User: The target is the ketopantoate reductase C-terminal domain-containing protein from Pseudomonas.

Target sequence: MTQDIAGSQRHPPSNFAKTPIDEMGLPPHLLNELQVQLDKIHTDATHEMLVHDLIYAKGLLRGLEVGKVLPTSQCLNLLELIENAYVNRDAQLRHGTV

Starting binder: SFEEFLKKLKKEMKKQSKKILKSGKASKETRKIVLRYKKEAKDENNPKKALKIIVFFFYFIDEIEKNN

The two are predicted to dock like this:
Amino acid sequence: MTQDIAGSQRHPPSNFAKTPIDEMGLPPHLLNELQVQLDKIHTDATHEMLVHDLIYAKGLLRGLEVGKVLPTSQCLNLLELIENAYVNRDAQLRHGTV
Amino acid sequence: SFEEFLKKLKKEMKKQSKKILKSGKASKETRKIVLRYKKEAKDENNPKKALKIIVFFFYFIDEIEKNN
């Protein structure tokens, strides 16, 4: 039951995965929420789900920036991680699941 | 903590809503959508669902700023 998405590796690292999200010094509840969003994007089964999850993640980062919970530079780094995950998953959905 | 995070975002949502509603530049449709988000977030008792509403609000205002 716990093995459906137990690929032994994340999507191959690209030039986008230079700073692991758990090394960015995020408060634990934010780290957890952002990790959940990244995991959703990596595993979304349809483009509709993927777009929805991208929109949610962008809104969260905007709220964190406007609320001054995170500095703008960190929000931009997180946005890059999110958009890269989106691009990679979108390609997988068009060409087959990895 | 999550509760402090949610409280801060709710406060910021109220600020941004007031700014949009008083600007005079928001369309009638935009004002309706902002008021809907504000009401839904206020009425939602589940903290995780309330966060989702607030998050979509921030996405929405970011998008209207880009399109203007």

Reply: All structures and binding effects here are computed, not measured.

User: The binder's Phe5, in helix 1, packs against the target's His29, Leu30, Leu60, Leu64 and Val69. Can I order F5M without worrying about losing binding?

Reply: Yes, predicted binding improves, and this mutant becomes the baseline. Met5 keeps the target's His29, Leu30 and Leu64. A flexible chain may fit this largely hydrophobic patch more comfortably than a rigid ring.

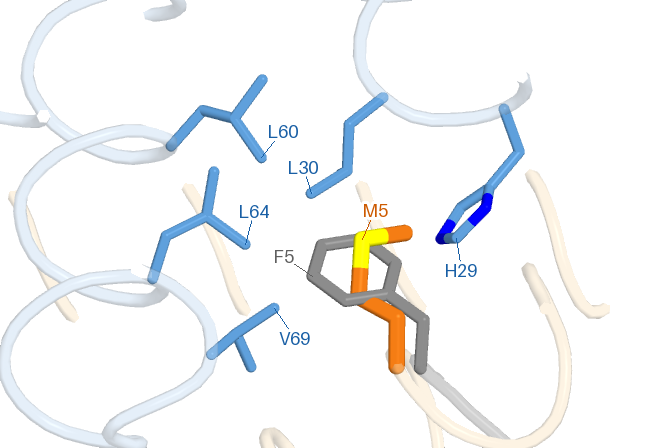
F5M beside target His29, Leu30, Leu60, Leu64 and Val69, with the old side chain gray, the new orange and the target blue. These views use one predicted model apiece and draw its polar contacts as dashes; some don't hold up in repeat predictions, and the text doesn't count them.

User: Glu12, also in helix 1, rests on the target's Val66 and Gly67. What happens to binding with E12N?

Reply: It probably stays level, so the baseline stands. Asn12 touches target Gly67 and hydrogen-bonds to the Gly63 backbone, but binder Met5 loses target Leu64. The gains and losses may cancel.

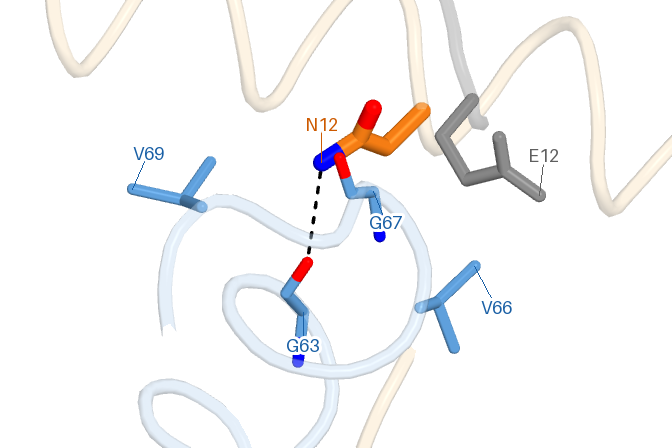
E12N with target Gly63, Val66, Gly67 and Val69.

User: Val55, in helix 3, sits against target Tyr56, Gly59 and Leu60. Verdict on V55W?

Reply: Strongly detrimental in the prediction, with no reliable placement of the binder. The helices presumably approach too closely at the target's Gly59 to admit tryptophan.

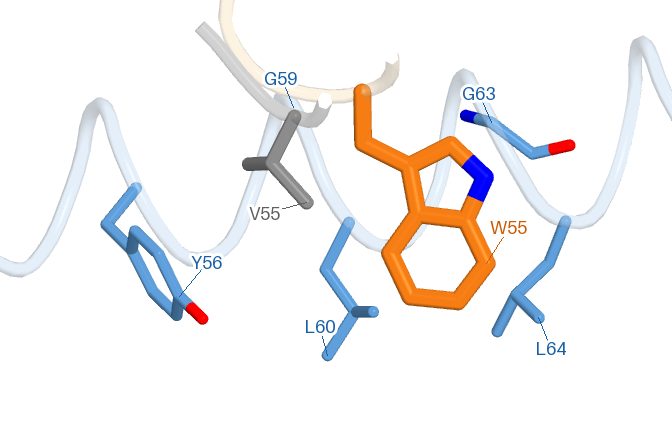
V55W with target Tyr56, Gly59, Leu60, Gly63 and Leu64.

User: In helix 3, Leu51 grazes target Tyr56, Tyr59 packs on target Ile55 and Lys58, and Asp62 forms a salt bridge with target Arg62. Can I safely order L51P+Y59F+D62E?

Reply: No, predicted binding drops sharply, and the pose is uncertain. Proline could disrupt the helix, but no mutation can be blamed individually.

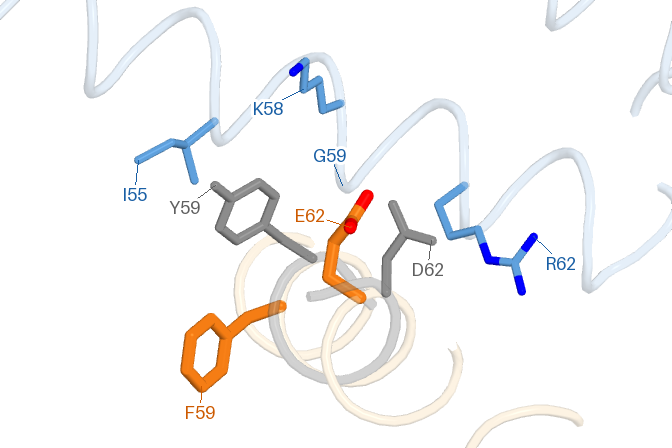
Y59F and D62E overlaid on the baseline pose, with target Ile55, Lys58, Gly59 and Arg62.

User: Phe58, in helix 3, covers target Arg62, Gly63 and Val66, while Glu65 pairs with that arginine. What does F58R+Y59F+E65V do, again replacing Tyr59?

Reply: Predicted binding deteriorates severely, leaving no dependable pose. Adding a positive charge and removing a negative one near the target's Arg62 may be costly, though the effects can't be separated.

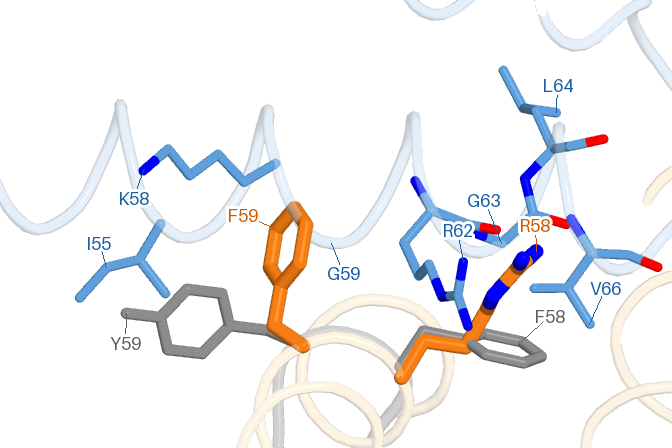
F58R and Y59F overlaid on the baseline pose, with target Ile55, Lys58, Gly59, Arg62, Gly63, Leu64 and Val66.

User: And the verdict on F58S, changing only that ring over target Arg62, Gly63 and Val66?

Reply: Predicted to be detrimental. Ser58 reaches only the target's Arg62, and binder Leu9 loses target Gly63. Serine probably leaves bare a surface that the ring covers well.

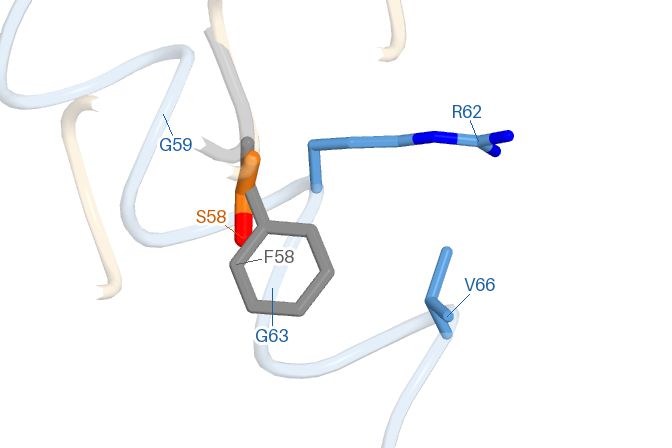
F58S with target Gly59, Arg62, Gly63 and Val66.

User: Back to Glu12, against target Val66 and Gly67. Can I order E12R without losing binding?

Reply: No, binding is expected to drop. Arg12 hydrogen-bonds to the target's Gly67 backbone and touches Lys68, but the binder shifts. Despite a new salt bridge from its Lys52 to target Glu33, helix 1 gives up contacts with target Gly63 and Leu64, perhaps to accommodate the long side chain.

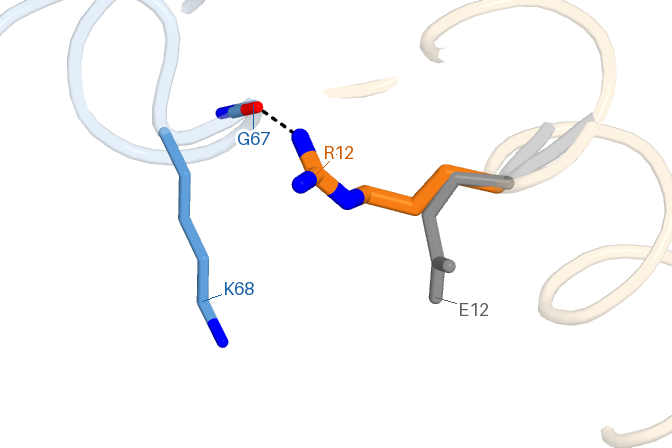
E12R with target Gly67 and Lys68, the old binder overlaid on the new pose.

User: Met5 touches target His29, Leu30 and Leu64. How does binding respond to M5Y?

Reply: It probably deteriorates, and the model finds no convincing pose. Like phenylalanine, tyrosine may be too bulky and rigid here, and it adds a hydroxyl that is costly to bury.

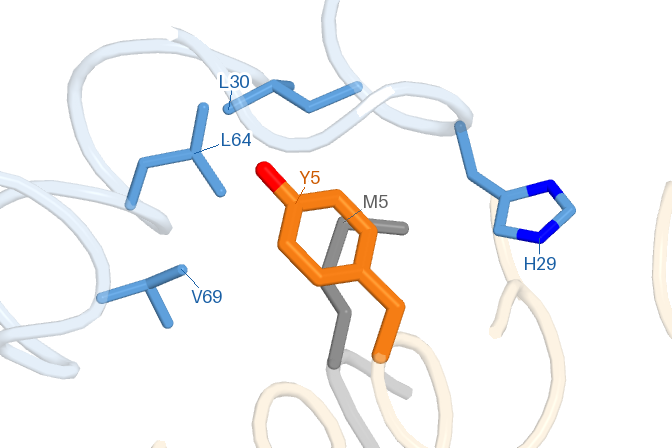
M5Y with target His29, Leu30, Leu64 and Val69.

User: Verdict on E12A, at the glutamate lying on target Val66 and Gly67?

Reply: Strongly beneficial in the prediction, making this the new baseline. Ala12 touches just the target's Val66. A small, helix-friendly residue likely lets the chains sit close without burying a charge.

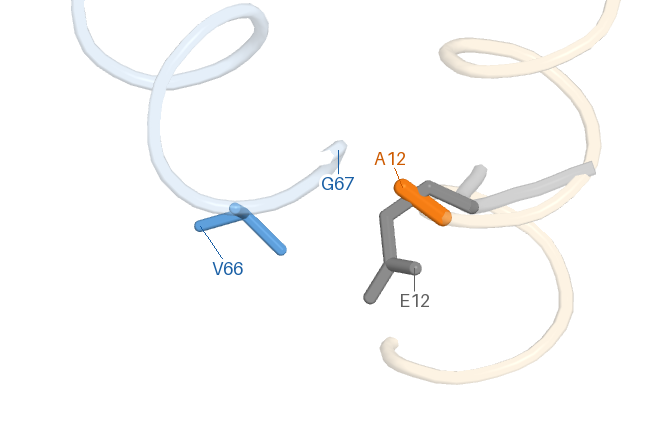
E12A with target Val66 and Gly67.

User: Gln16, further along helix 1, only brushes target Val66. Is Q16M safe to order?

Reply: Yes, predicted binding holds steady, though the baseline doesn't change. Met16 packs on that valine, but this apparently peripheral contact adds little.

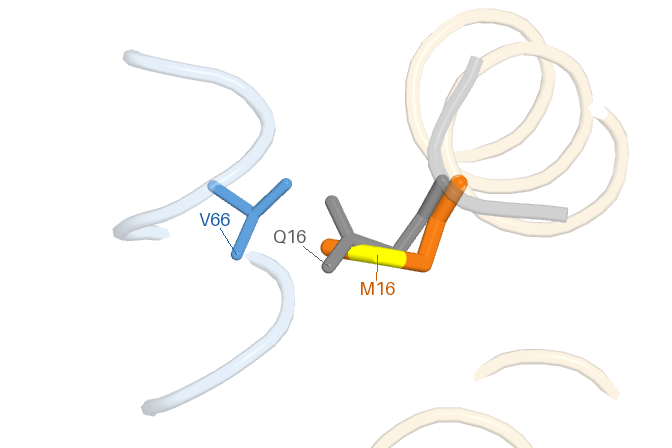
Q16M with target Val66.

User: Ala12 now rests on target Val66. What happens with A12L?

Reply: Predicted binding falls steeply. Leu12 touches both target Val66 and Gly67, so the contacts alone don't explain it. Its branched bulk may crowd a spot that tolerates glutamate or asparagine but suits alanine best.

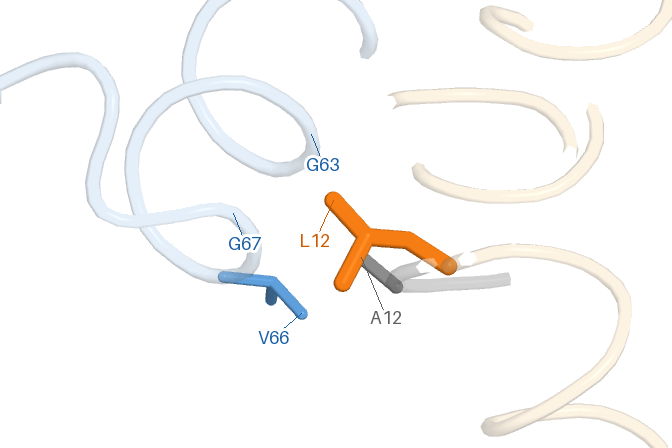
A12L with target Gly63, Val66 and Gly67.

User: Lys52, in helix 3, lies along target Tyr56. Verdict on K52E?

Reply: Neutral in the prediction, so it isn't kept. Glu52 lies on the same ring, suggesting that the side chain's carbon stretch matters more than its charge.

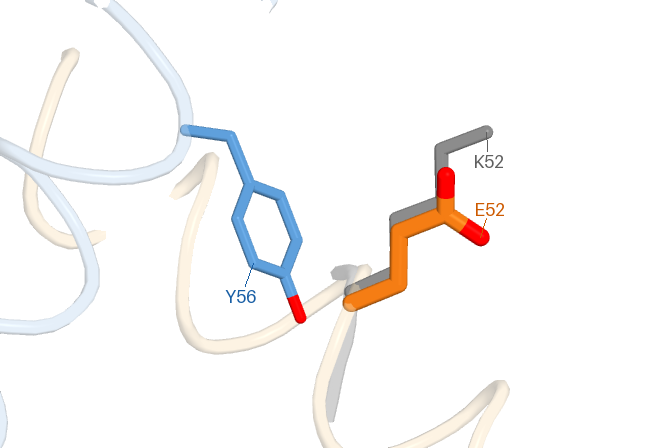
K52E with target Tyr56.

User: Phe56, in helix 3, packs on target His52, Ile55 and Tyr56. Can I order F56W without weakening binding?

Reply: No, modelled binding declines. Trp56 loses the target's Tyr56, while binder Tyr59 and Asp62 lose packing on target Lys58 and Arg62, respectively. The larger ring may nudge the helix away.

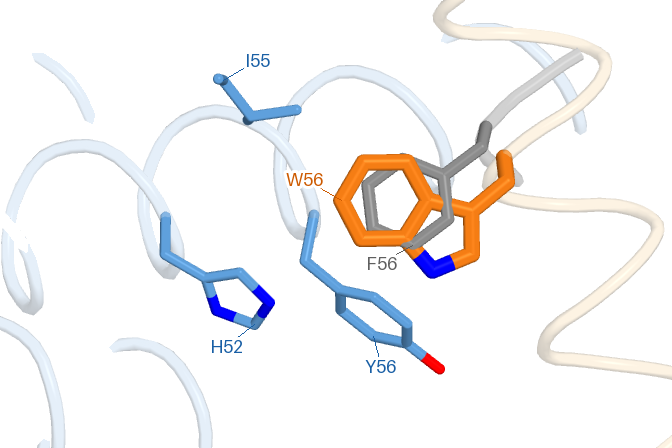
F56W with target His52, Ile55 and Tyr56.

User: In the current baseline, Met5 packs on target Leu64. What does M5L do to binding?

Reply: It probably stays level, and methionine remains. Leu5 only skims target Leu30 and Leu64, so a medium-sized, non-aromatic hydrophobic residue seems sufficient.

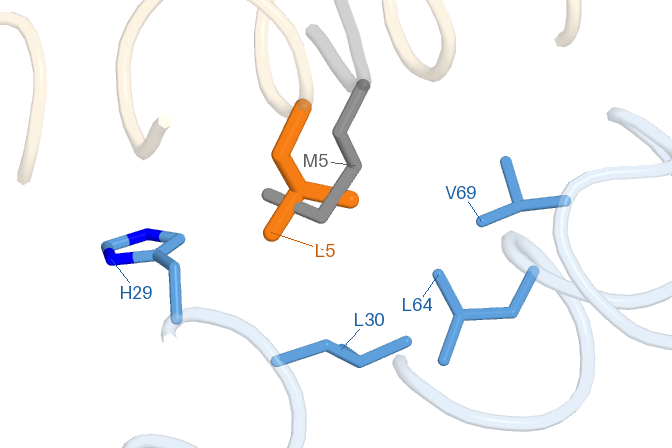
M5L with target His29, Leu30, Leu64 and Val69.

User: Tyr59 leans on target Ile55 and Lys58. Verdict on Y59N?

Reply: Detrimental, by prediction. Asn59 hydrogen-bonds to the backbone of target Ile55 and Gly59 but loses Lys58, and binder Phe56 slips off target Ile55. Neither those bonds nor new contacts with target Glu33 appear to replace the ring's packing.

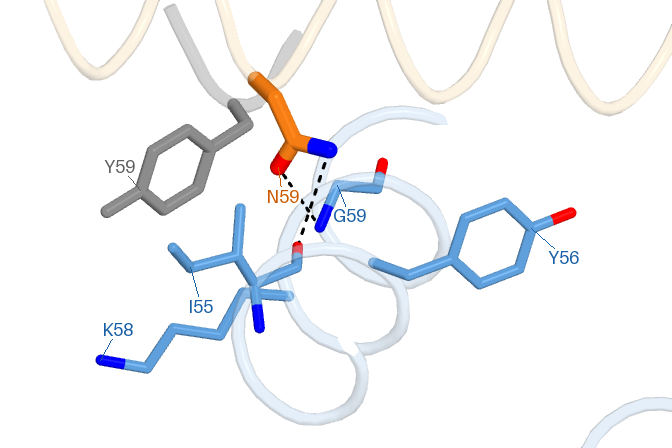
Y59N with target Ile55, Tyr56, Lys58 and Gly59.

User: Leu9, in helix 1, touches target Gly63 and Leu64, and Phe58 and Tyr59 cover the target between Ile55 and Val66. Can I safely order L9S+F58Y+Y59P?

Reply: No, predicted binding drops heavily, with no trustworthy pose. Lost hydrophobic packing and a proline within helix 3 are both plausible causes, but neither is isolated.

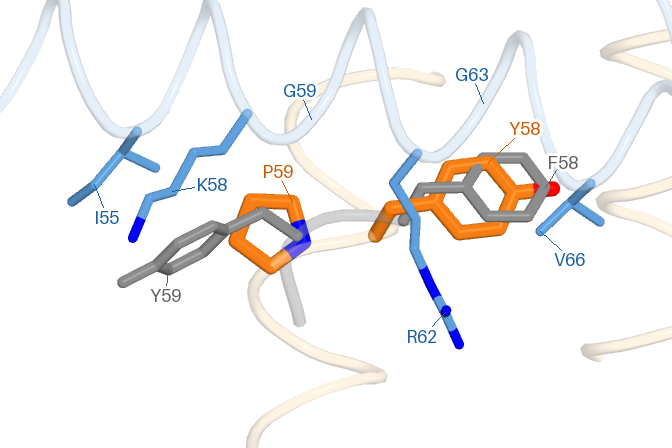
F58Y and Y59P with target Ile55, Lys58, Gly59, Arg62, Gly63 and Val66.

User: Ala12 meets target Val66, Phe56 meets target His52, Ile55 and Tyr56, and Asp62 pairs with target Arg62. What happens with A12V+F56K+D62E?

Reply: Predicted binding deteriorates badly. Val12 adds target Gly67, Lys56 finds no stable partner, and Glu62 touches target Arg62 without the salt bridge. Any of these could contribute.

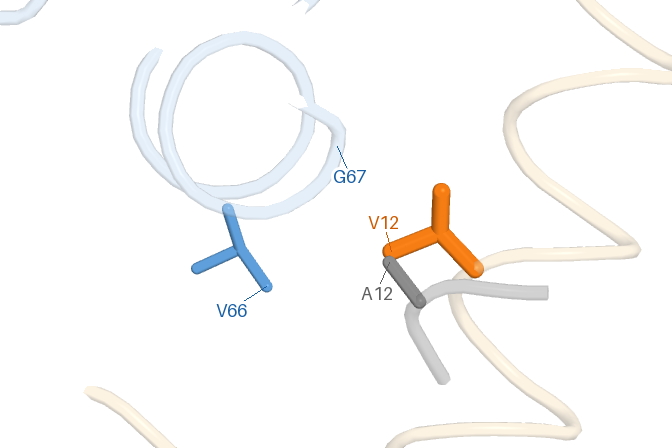
A12V with target Val66 and Gly67.

User: Leu9 contacts target Gly63 and Leu64, Gln16 brushes target Val66, and Val55 sits on target Tyr56, Gly59 and Leu60. Verdict on L9V+Q16E+V55A?

Reply: Predicted to be beneficial, so it becomes the baseline. Val9 keeps target Leu64, Glu16 packs on target Val66, and Ala55 retains valine's partners. Binder Lys48 gains a salt bridge to target Glu33, and binder Leu51 reaches target Leu60. Smaller side chains may let the helices settle closer, but the credit belongs to the combination.

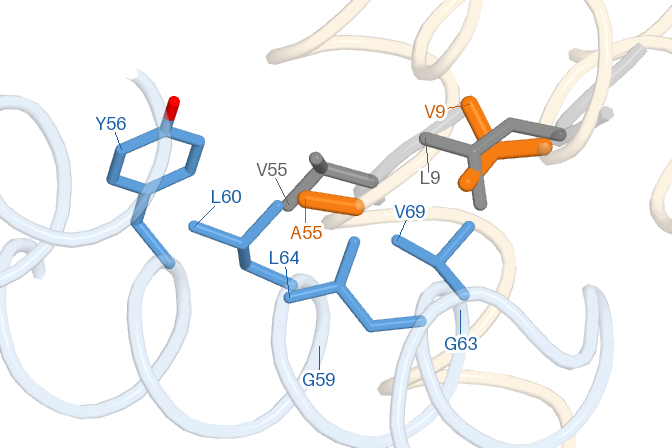
V55A and L9V with target Tyr56, Gly59, Leu60, Gly63, Leu64 and Val69.

User: Which design is best overall, and what does this target want?

Reply: The best carries F5M+L9V+E12A+Q16E+V55A. It is predicted to bind far better than the start, with a confidently modelled interface.

Final sequence: SFEEMLKKVKKAMKKESKKILKSGKASKETRKIVLRYKKEAKDENNPKKALKIIAFFFYFIDEIEKNN

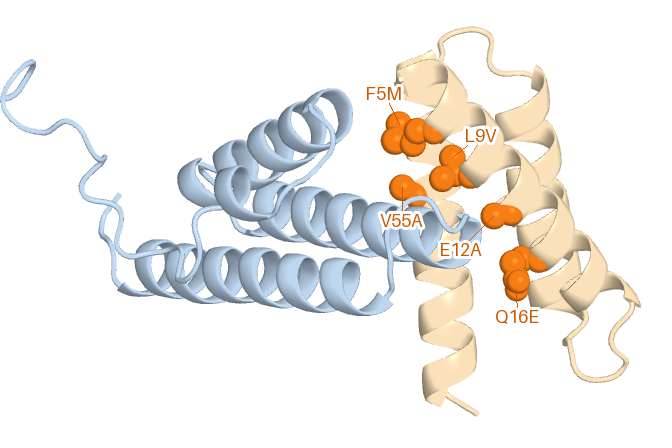
The final complex, with the target pale blue, the binder pale orange and the mutated side chains as orange spheres.

The predictions favor a close fit against the target helix containing Gly59, Gly63 and Gly67. On the binder, that means alanine at position 12 and a small residue at 55, where alanine is supported only in combination, as is valine at 9. Position 5 prefers methionine or leucine against target Leu30 and Leu64.

In binder helix 3, they favor keeping Phe56 on target His52, Ile55 and Tyr56, Phe58 over target Arg62, Gly63 and Val66, and Tyr59 on target Ile55 and Lys58. Binder Asp62 and Lys48 form salt bridges to target Arg62 and Glu33, respectively, though neither is tested alone. Binder positions 16 and 52 look tolerant.

They disfavor aromatic rings at binder position 5, leucine or arginine at 12, tryptophan at 55 or 56, and small polar residues at 58 or 59. Proline in helix 3 is also suspect, although it appears only alongside other mutations.